Biochemist: The target is a bacterial methylmalonyl-CoA epimerase, with this sequence: MYMKIDHIGIAVEDLEAGLEFYRDALGLEYKGQEEVEEQGVKVAFLKIGESKIELLEPLHEDSPIAKFLSKRGEGIHHIAYLVDNIDEKVSVMDAKGVRFIGDEPTEGAGNKKIIFIHPKSTKGVLTELCQPKN

The starting design is a 73-residue minibinder: GHEESAEARLLRMMKNALKLGRTGKASKKELKAILHRIYTFLAWFAYADGDTDELFAKFSSFMKEYKKLIKAA

Predicted starting complex, target first:
């Protein structure tokens, strides 16, 4: 069974300030950024090995990221694990009493399947499982 | 600031996705991309807010129809 960290999402108040650390001081490879208006976020992508760091800046005060920042401040927002068989992994975890957000993995952009694990099951870290198609 | 609450935005996203799917004009790929955004928003909002049982129920109801629309596209 193959598993790795796909990405770590980090909530920041200001994207450029975040890039000063992750791109400039730490030296991660900047891959670009985009605004995801429907999510209310601006995302910067930084590559590290086969994983990514995603810096998440809210576009407005009603963004889920803005709400997270107001309650918890800057920091790790979520960790996404890439798995080779998400349906099998979910079945095993469900049998162990793990709670999920939603009833089953959801197909998304790029033909990835994803599911979020309820934070009460992960010691307070929003956790995502993802499976690439094929 | 923003005139639309996060909860209201999520509900509007689900409503608009159903409307689009019912037209029969959206591709399967497009409908799946929209679902990804809705689901991610739900998960992020639930993590930030913590009191979302009613919203989870609305999402479950949305998924019953939306899955059929994706399959038909």
């Amino acid at each position: 069974m193959y598993m790795k960290i796909d990405h770590i999402g980090i909530a920041v108040e200001d994207l450029e300030a975040g890039l000063e650390f992750y791109r400039d001081a730490l030296g991660l490879e900047y891959k670009g950024q985009e605004e995801v208006e429907e999510q209310g976020v601006k995302v910067a992508f930084l590559k590290i090995g086969e994983s990514k760091i995603e810096l998440l800046e809210p576009l407005h005060e009603d963004s889920p990221i803005a709400k997270f920042l107001s309650k918890r401040g800057e920091g790790i927002h979520h960790i996404a694990y890439l798995v080779d068989n998400i349906d099998e992994k979910v079945s095993v975890m469900d049998a162990k009493g793990v709670r999920f957000i939603g009833d089953e993995p959801t197909e998304g952009a790029g033909n990835k399947k994803i599911i979020f694990i309820h934070p009460k099951s992960t010691k307070g870290v929003l956790t995502e499982l993802c499976q690439p198609k094929n | 600031g923003h005139e639309e609450s996060a909860e209201a935005r999520l509900l509007r996203m689900m409503k608009n996705a159903l409307k689009l799917g019912r037209t029969g004009k959206a591709s399967k790929k497009e409908l799946k991309a929209i679902l990804h955004r809705i689901y991610t928003f739900l998960a992020w909002f639930a993590y930030a807010d913590g009191d979302t049982d009613e919203l989870f129920a609305k999402f479950s109801s949305f998924m019953k129809e939306y899955k059929k629309l994706i399959k038909a596209a």

Structural biologist: Every structure and outcome here comes from prediction, not from measurement.

Biochemist: I'm thinking about S5Y/T40W/W44Y for the binder. Is it worth it?

Structural biologist: Not for binding; no change is expected. On binder helix 2, W40 adds a contact with target H78, while Y44 loses most of the pocket that tryptophan fills, including target V41, L56 and F116. Position 5 only grazes target D62 either way. Gains and losses may cancel, and the starting design remains the current lead.

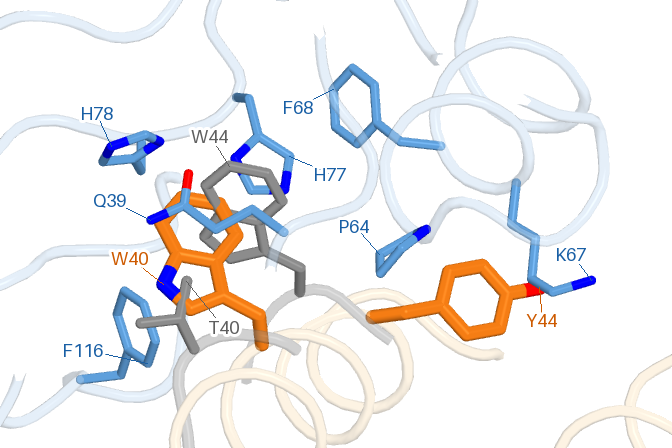
W44Y and T40W near target Q39, P64, H78 and F116, with old side chains gray, new ones orange and target residues blue. Throughout, dashed lines are the polar contacts of just the one model drawn; only those that persist from model to model count as bonds in the text.

Biochemist: True or false: the F56L mutant binds less tightly than the current lead.

Structural biologist: False; predicted binding is roughly equal. Phenylalanine on helix 3 rests against target I101, which leucine hardly reaches, so that contact seems to contribute little here. F56 stays.

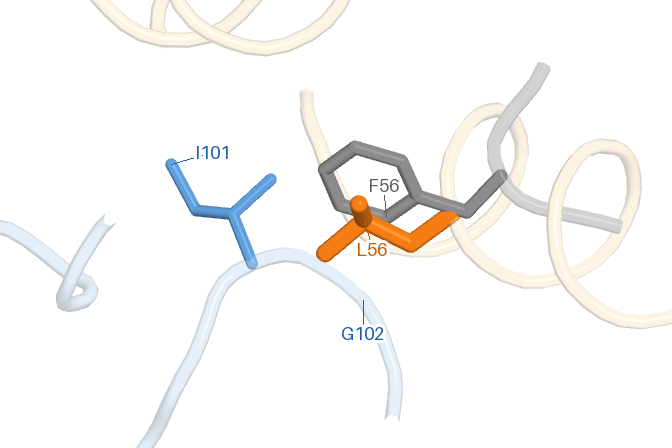
F56L beside target I101 and G102.

Biochemist: Does Y47P leave affinity intact?

Structural biologist: Predicted affinity actually increases. At the end of helix 2, tyrosine spreads over target F68, R72, H77, P119 and L126, hydrogen bonding to R72 and the target backbone. Proline touches only F68 and L126, but binder W44 gains a backbone hydrogen bond to target H77, and binder F56 reaches target H118. A smaller residue may let the helix settle better. This becomes the current lead.

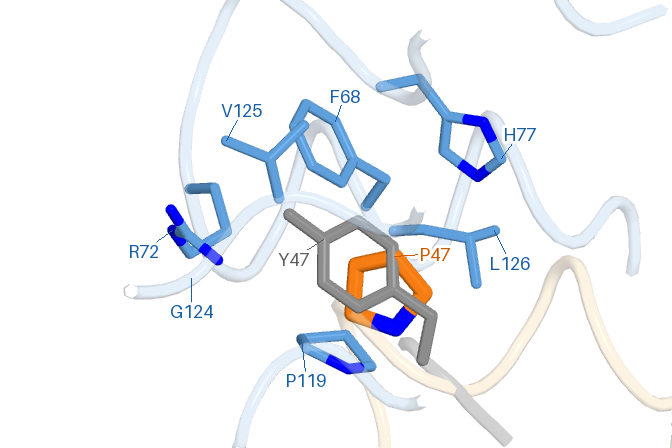
Y47P among target F68, R72, H77 and L126.

Biochemist: If H2Y/Y39E/F41H were made, would it lose grip on the target?

Structural biologist: Yes, its modelled grip loosens. Binder Y39 lies against target I101, I114 and F116 and hydrogen bonds to the backbone there, whereas glutamate only skims the patch. Binder H41 gains a hydrogen bond to target E38, and Y2 finds no stable partner. A charge beside hydrophobic residues is a plausible cause, though the replacements aren't separated. None is kept.

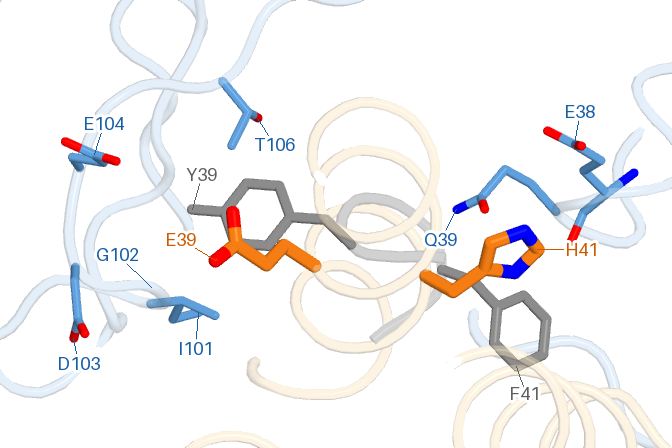
Y39E and F41H near target E38, Q39, I101 and T106.

Biochemist: Would L35E/A48T be worthwhile?

Structural biologist: Not for binding, which is predicted to hold steady. Glutamate on helix 2 meets target T106 just as leucine does. In the following loop, threonine adds target F68 to alanine's contacts with K67 and K71, while binder F56 loses target H118. The current lead stands.

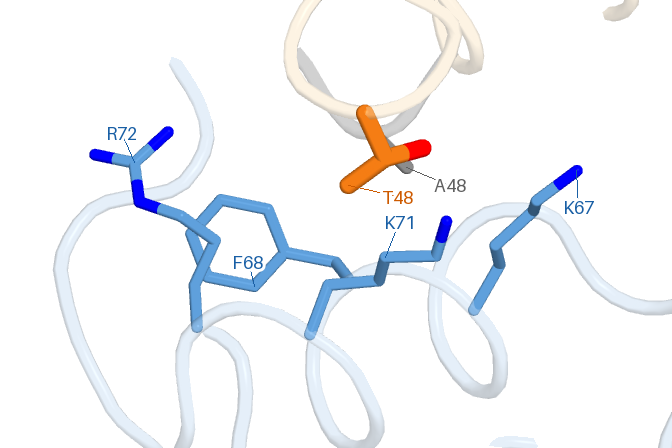
A48T beside target K67, F68 and K71.

Biochemist: True or false: F45W weakens binding.

Structural biologist: False; computed binding is about the same. The larger ring on helix 2 keeps target P64 and K67 but loses S63. Its extra bulk finds no new partner, and F45 stays.

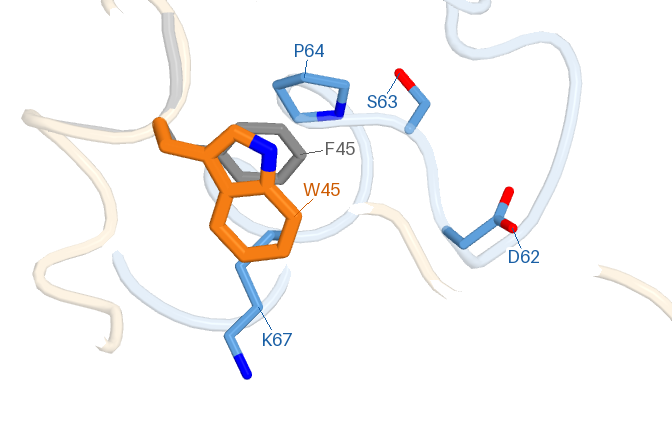
F45W near target S63, P64 and K67.

Biochemist: Is affinity unchanged with Y39V/P47A?

Structural biologist: No, it is predicted to rise. Of tyrosine's broad contacts, V39 retains only target I101, which binder L42 now also touches. A47 keeps target F68 and L126, adding H77 and a backbone hydrogen bond to R72. Alanine generally suits a helix better than proline, and valine suits a hydrophobic patch, so either could be responsible. Both enter the current lead.

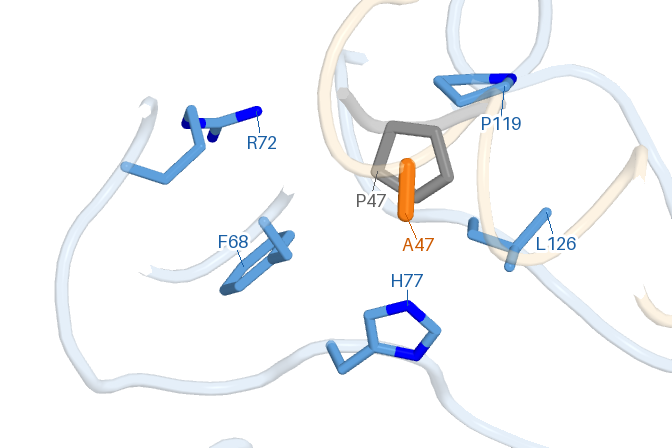
P47A among target F68, R72, H77 and L126.

Biochemist: Would an E3H mutant lose its grip?

Structural biologist: No, its predicted grip stays the same. Glutamate on helix 1 sits near the similarly charged target E61, and histidine makes contact with that residue instead. Relieving the apparent repulsion brings no clear benefit, so binder E3 stays.

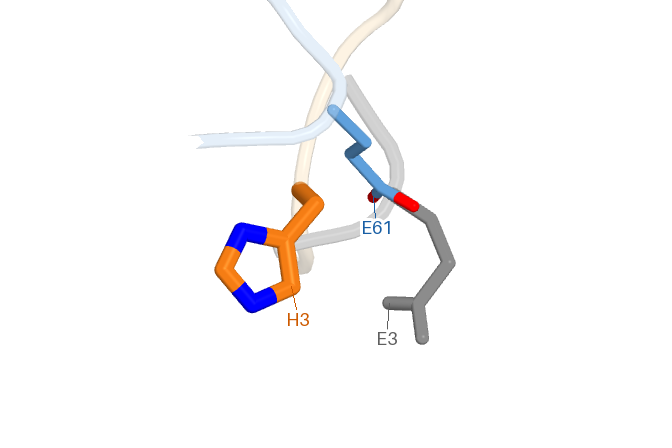
E3H beside target E61.

Biochemist: What about W44Y alone? Is that worth making?

Structural biologist: Not for binding; no change is expected. Tyrosine gives up target V41, L56 and I65 but retains P64, H77, H78 and F116, along with the backbone hydrogen bond to H77. A smaller aromatic ring apparently covers enough of this pocket. The current lead keeps W44.

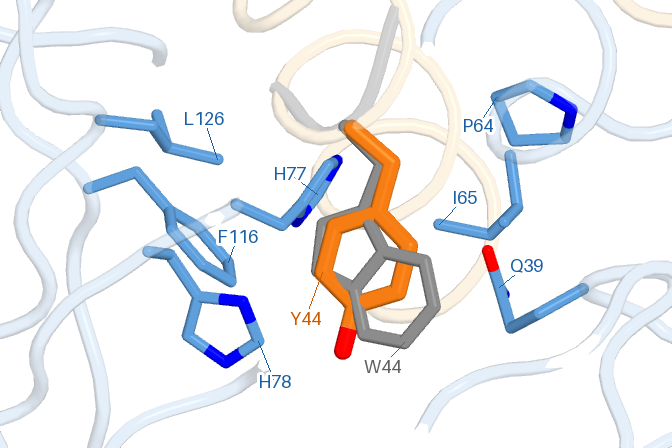
W44Y among target P64, I65, H77, H78 and F116.

Biochemist: True or false: M63Y binds less tightly than the current lead.

Structural biologist: False; the two are predicted to bind about equally. Methionine on helix 3 just brushes target D103, while tyrosine lies against it and forms a hydrogen bond. Binder F59 loses target G102, perhaps offsetting that. The replacement isn't carried forward.

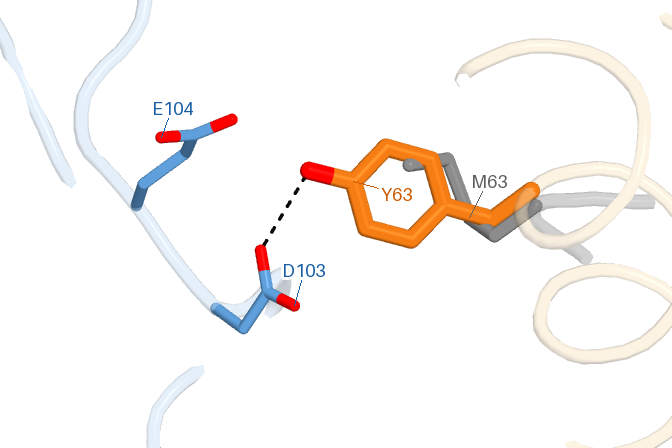
M63Y near target D103 and E104.

Biochemist: Does A47V preserve affinity?

Structural biologist: No, predicted affinity drops. Valine keeps alanine's contacts and adds target P119, while binder R9 loses its hydrogen bond to the backbone of target E38. The local contacts don't explain the drop, though a branched side chain may fit this helix end less comfortably. A47 stays.

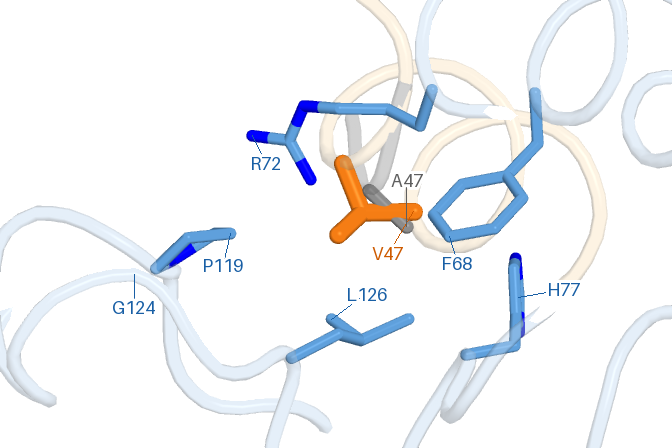
A47V among target F68, H77, P119 and L126.

Biochemist: If A43W were made, would its hold on the target loosen?

Structural biologist: Yes, and greatly, in the prediction. This helix 2 alanine nestles against target I101, F116 and L126. Tryptophan also reaches target H78, T127 and E128, but binder W44 loses target H78 and F116, and binder A47 loses target F68. The bulk probably levers its neighbours away, and A43 is retained.

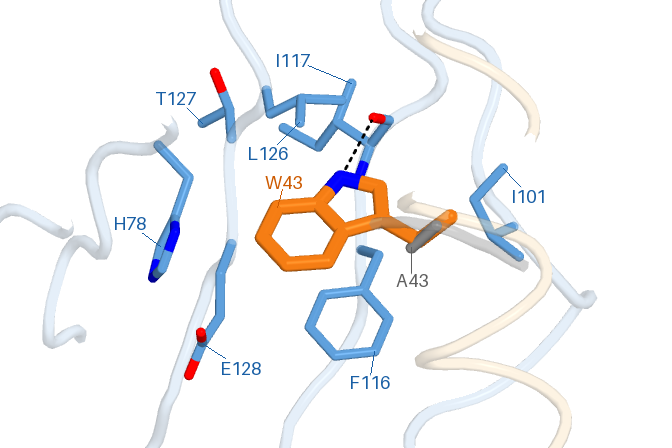
A43W among target H78, I101, F116 and L126.

Biochemist: Is A43Y worth a try?

Structural biologist: Probably not; binding is predicted to fall sharply. This mutant can't be placed reliably on the target, so there are no new contacts to interpret. Together with tryptophan, it suggests that alanine's niche has no room for a large ring. The current lead is unchanged.

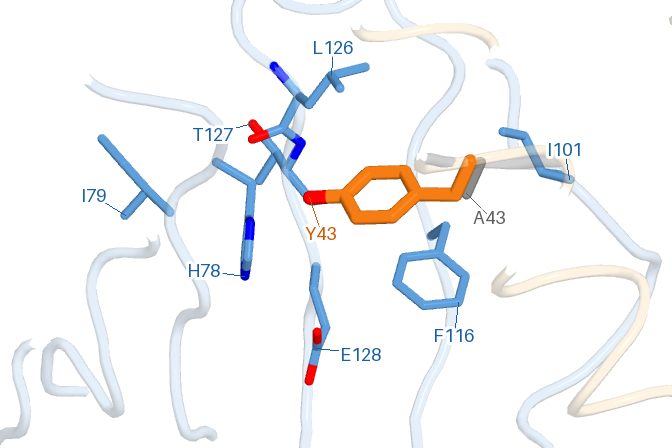
A43Y with target I101, F116 and L126.

Biochemist: True or false: the H36Y mutant binds less tightly.

Structural biologist: True, according to the prediction. Histidine on helix 2 hydrogen bonds to target T106 and touches E107, G108 and I114. Tyrosine retains only G108 and I114, and binder V39 trades target I101 for F116. Histidine's compact polar ring seems better placed for that hydrogen bond, and it stays.

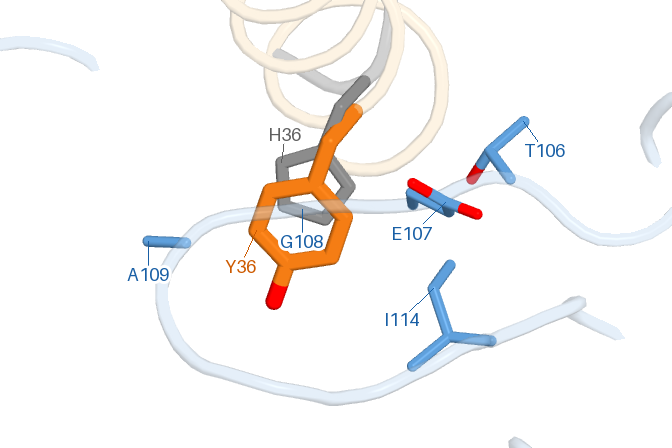
H36Y near target T106, E107, G108 and I114.

Biochemist: Does S5K leave affinity where it is?

Structural biologist: No, computed affinity increases. Serine on helix 1 scarcely reaches target D62, whereas lysine lies along E61 and D62 and forms a salt bridge with E61. Binder H2 also gains target E61, A66 and S70. A long, positive side chain likely suits this acidic loop, and K5 joins the current lead.

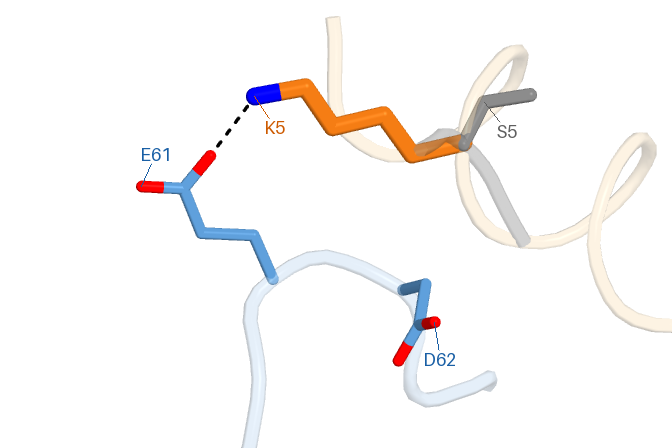
S5K beside target E61 and D62.

Biochemist: Would R37S/D49G/M63E lose grip?

Structural biologist: No, its grip is predicted to tighten. S37 preserves arginine's contact with target E38 and the backbone hydrogen bond to Q39. In the binder's loop, G49 replaces a loosely engaged aspartate and makes a backbone hydrogen bond to target K67, perhaps helped by glycine's flexibility. Binder E63 hydrogen bonds to the backbone of target D103 despite their like charges. No single replacement can be credited, and all three are carried forward.

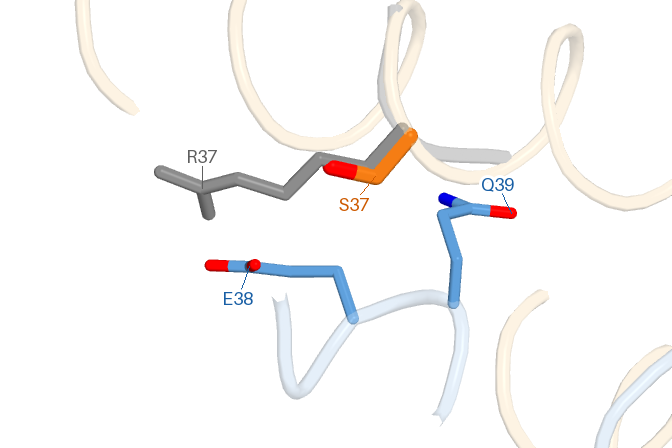
R37S near target E38 and Q39.

Biochemist: I'm considering K5R/A48I/F56K. Is it worth it?

Structural biologist: Probably not; a large fall in binding is predicted. R5 keeps the salt bridge with target E61, but K56 abandons phenylalanine's contacts with target I101 and H118. I48 adds contact with target K67, while binder F45 and G49 lose their backbone hydrogen bonds to it. Lost hydrophobic contact, a crowded loop or both could be responsible. The current lead stands.

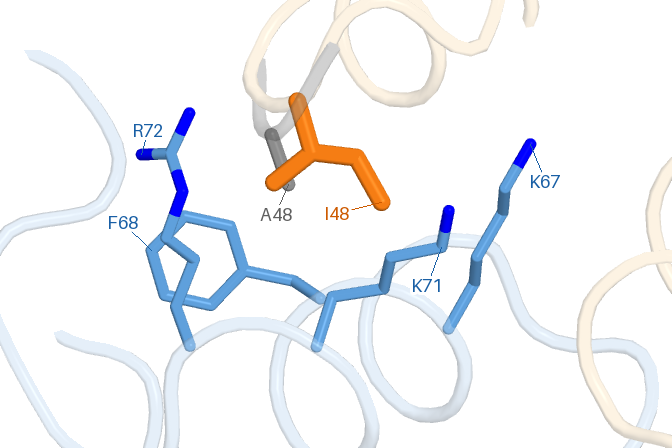
A48I among target K67, F68, K71 and R72.

Biochemist: True or false: F45Y binds less tightly than the current lead.

Structural biologist: False; expected binding is roughly equal. Either ring leans on target K67 and keeps the backbone hydrogen bond to it. The added hydroxyl appears to offer nothing, so F45 stays.

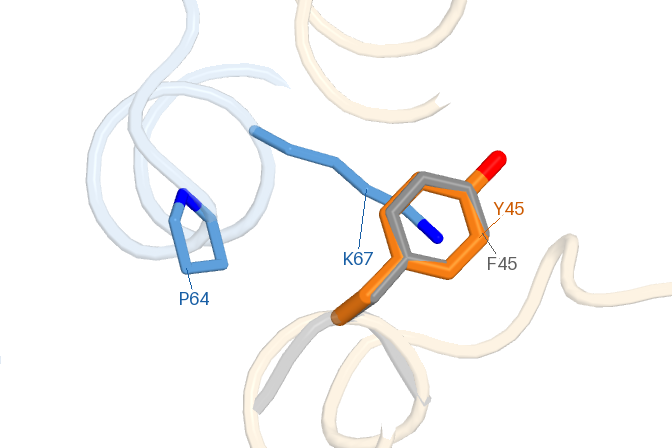
F45Y beside target P64 and K67.

Biochemist: Which design comes out best overall?

Structural biologist: The one carrying S5K/R37S/Y39V/Y47A/D49G/M63E relative to the start. Its interface is modelled with confidence, and it is predicted to bind far better than the starting design.

Its sequence is: GHEEKAEARLLRMMKNALKLGRTGKASKKELKAILHSIVTFLAWFAAAGGDTDELFAKFSSFEKEYKKLIKAA

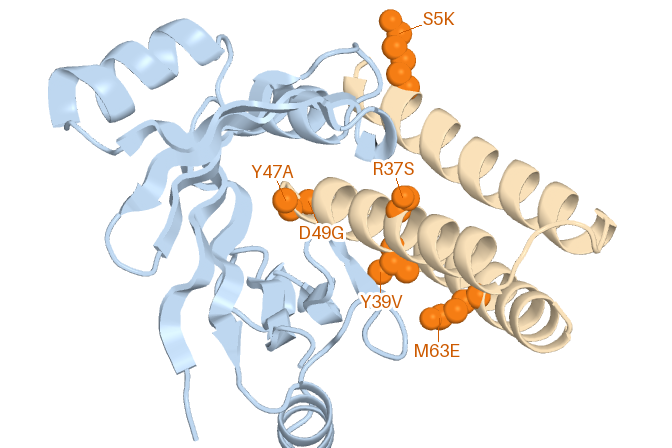
The whole final complex, with the target pale blue, the binder pale orange and side chains that differ from the start as orange spheres.

Biochemist: So what does this target want from a binder?

Structural biologist: The predictions favor an interface carried by helix 2, with small residues flanking an aromatic one. Binder position 44 accepts tryptophan or tyrosine against target H77, H78 and F116, while alanine is preferred at binder positions 43 and 47. Histidine at 36 supplies a hydrogen bond to target T106, and valine at 39 is enough to meet target I101.

Around that core, they favor lysine at binder position 5, facing the acidic target E61 and D62. A hydrophobic residue at 56, a small one at 48 and glycine at 49 also fit the results, although that evidence comes largely from combined replacements.

They argue most strongly against large rings at binder position 43, and also against tyrosine or valine at 47 and tyrosine at 36. Charges at 39 and 56, beside target I101, are suspect, though neither is tried alone. Extra contacts are a poor guide here, since a smaller side chain that lets its neighbours settle can give better predicted binding.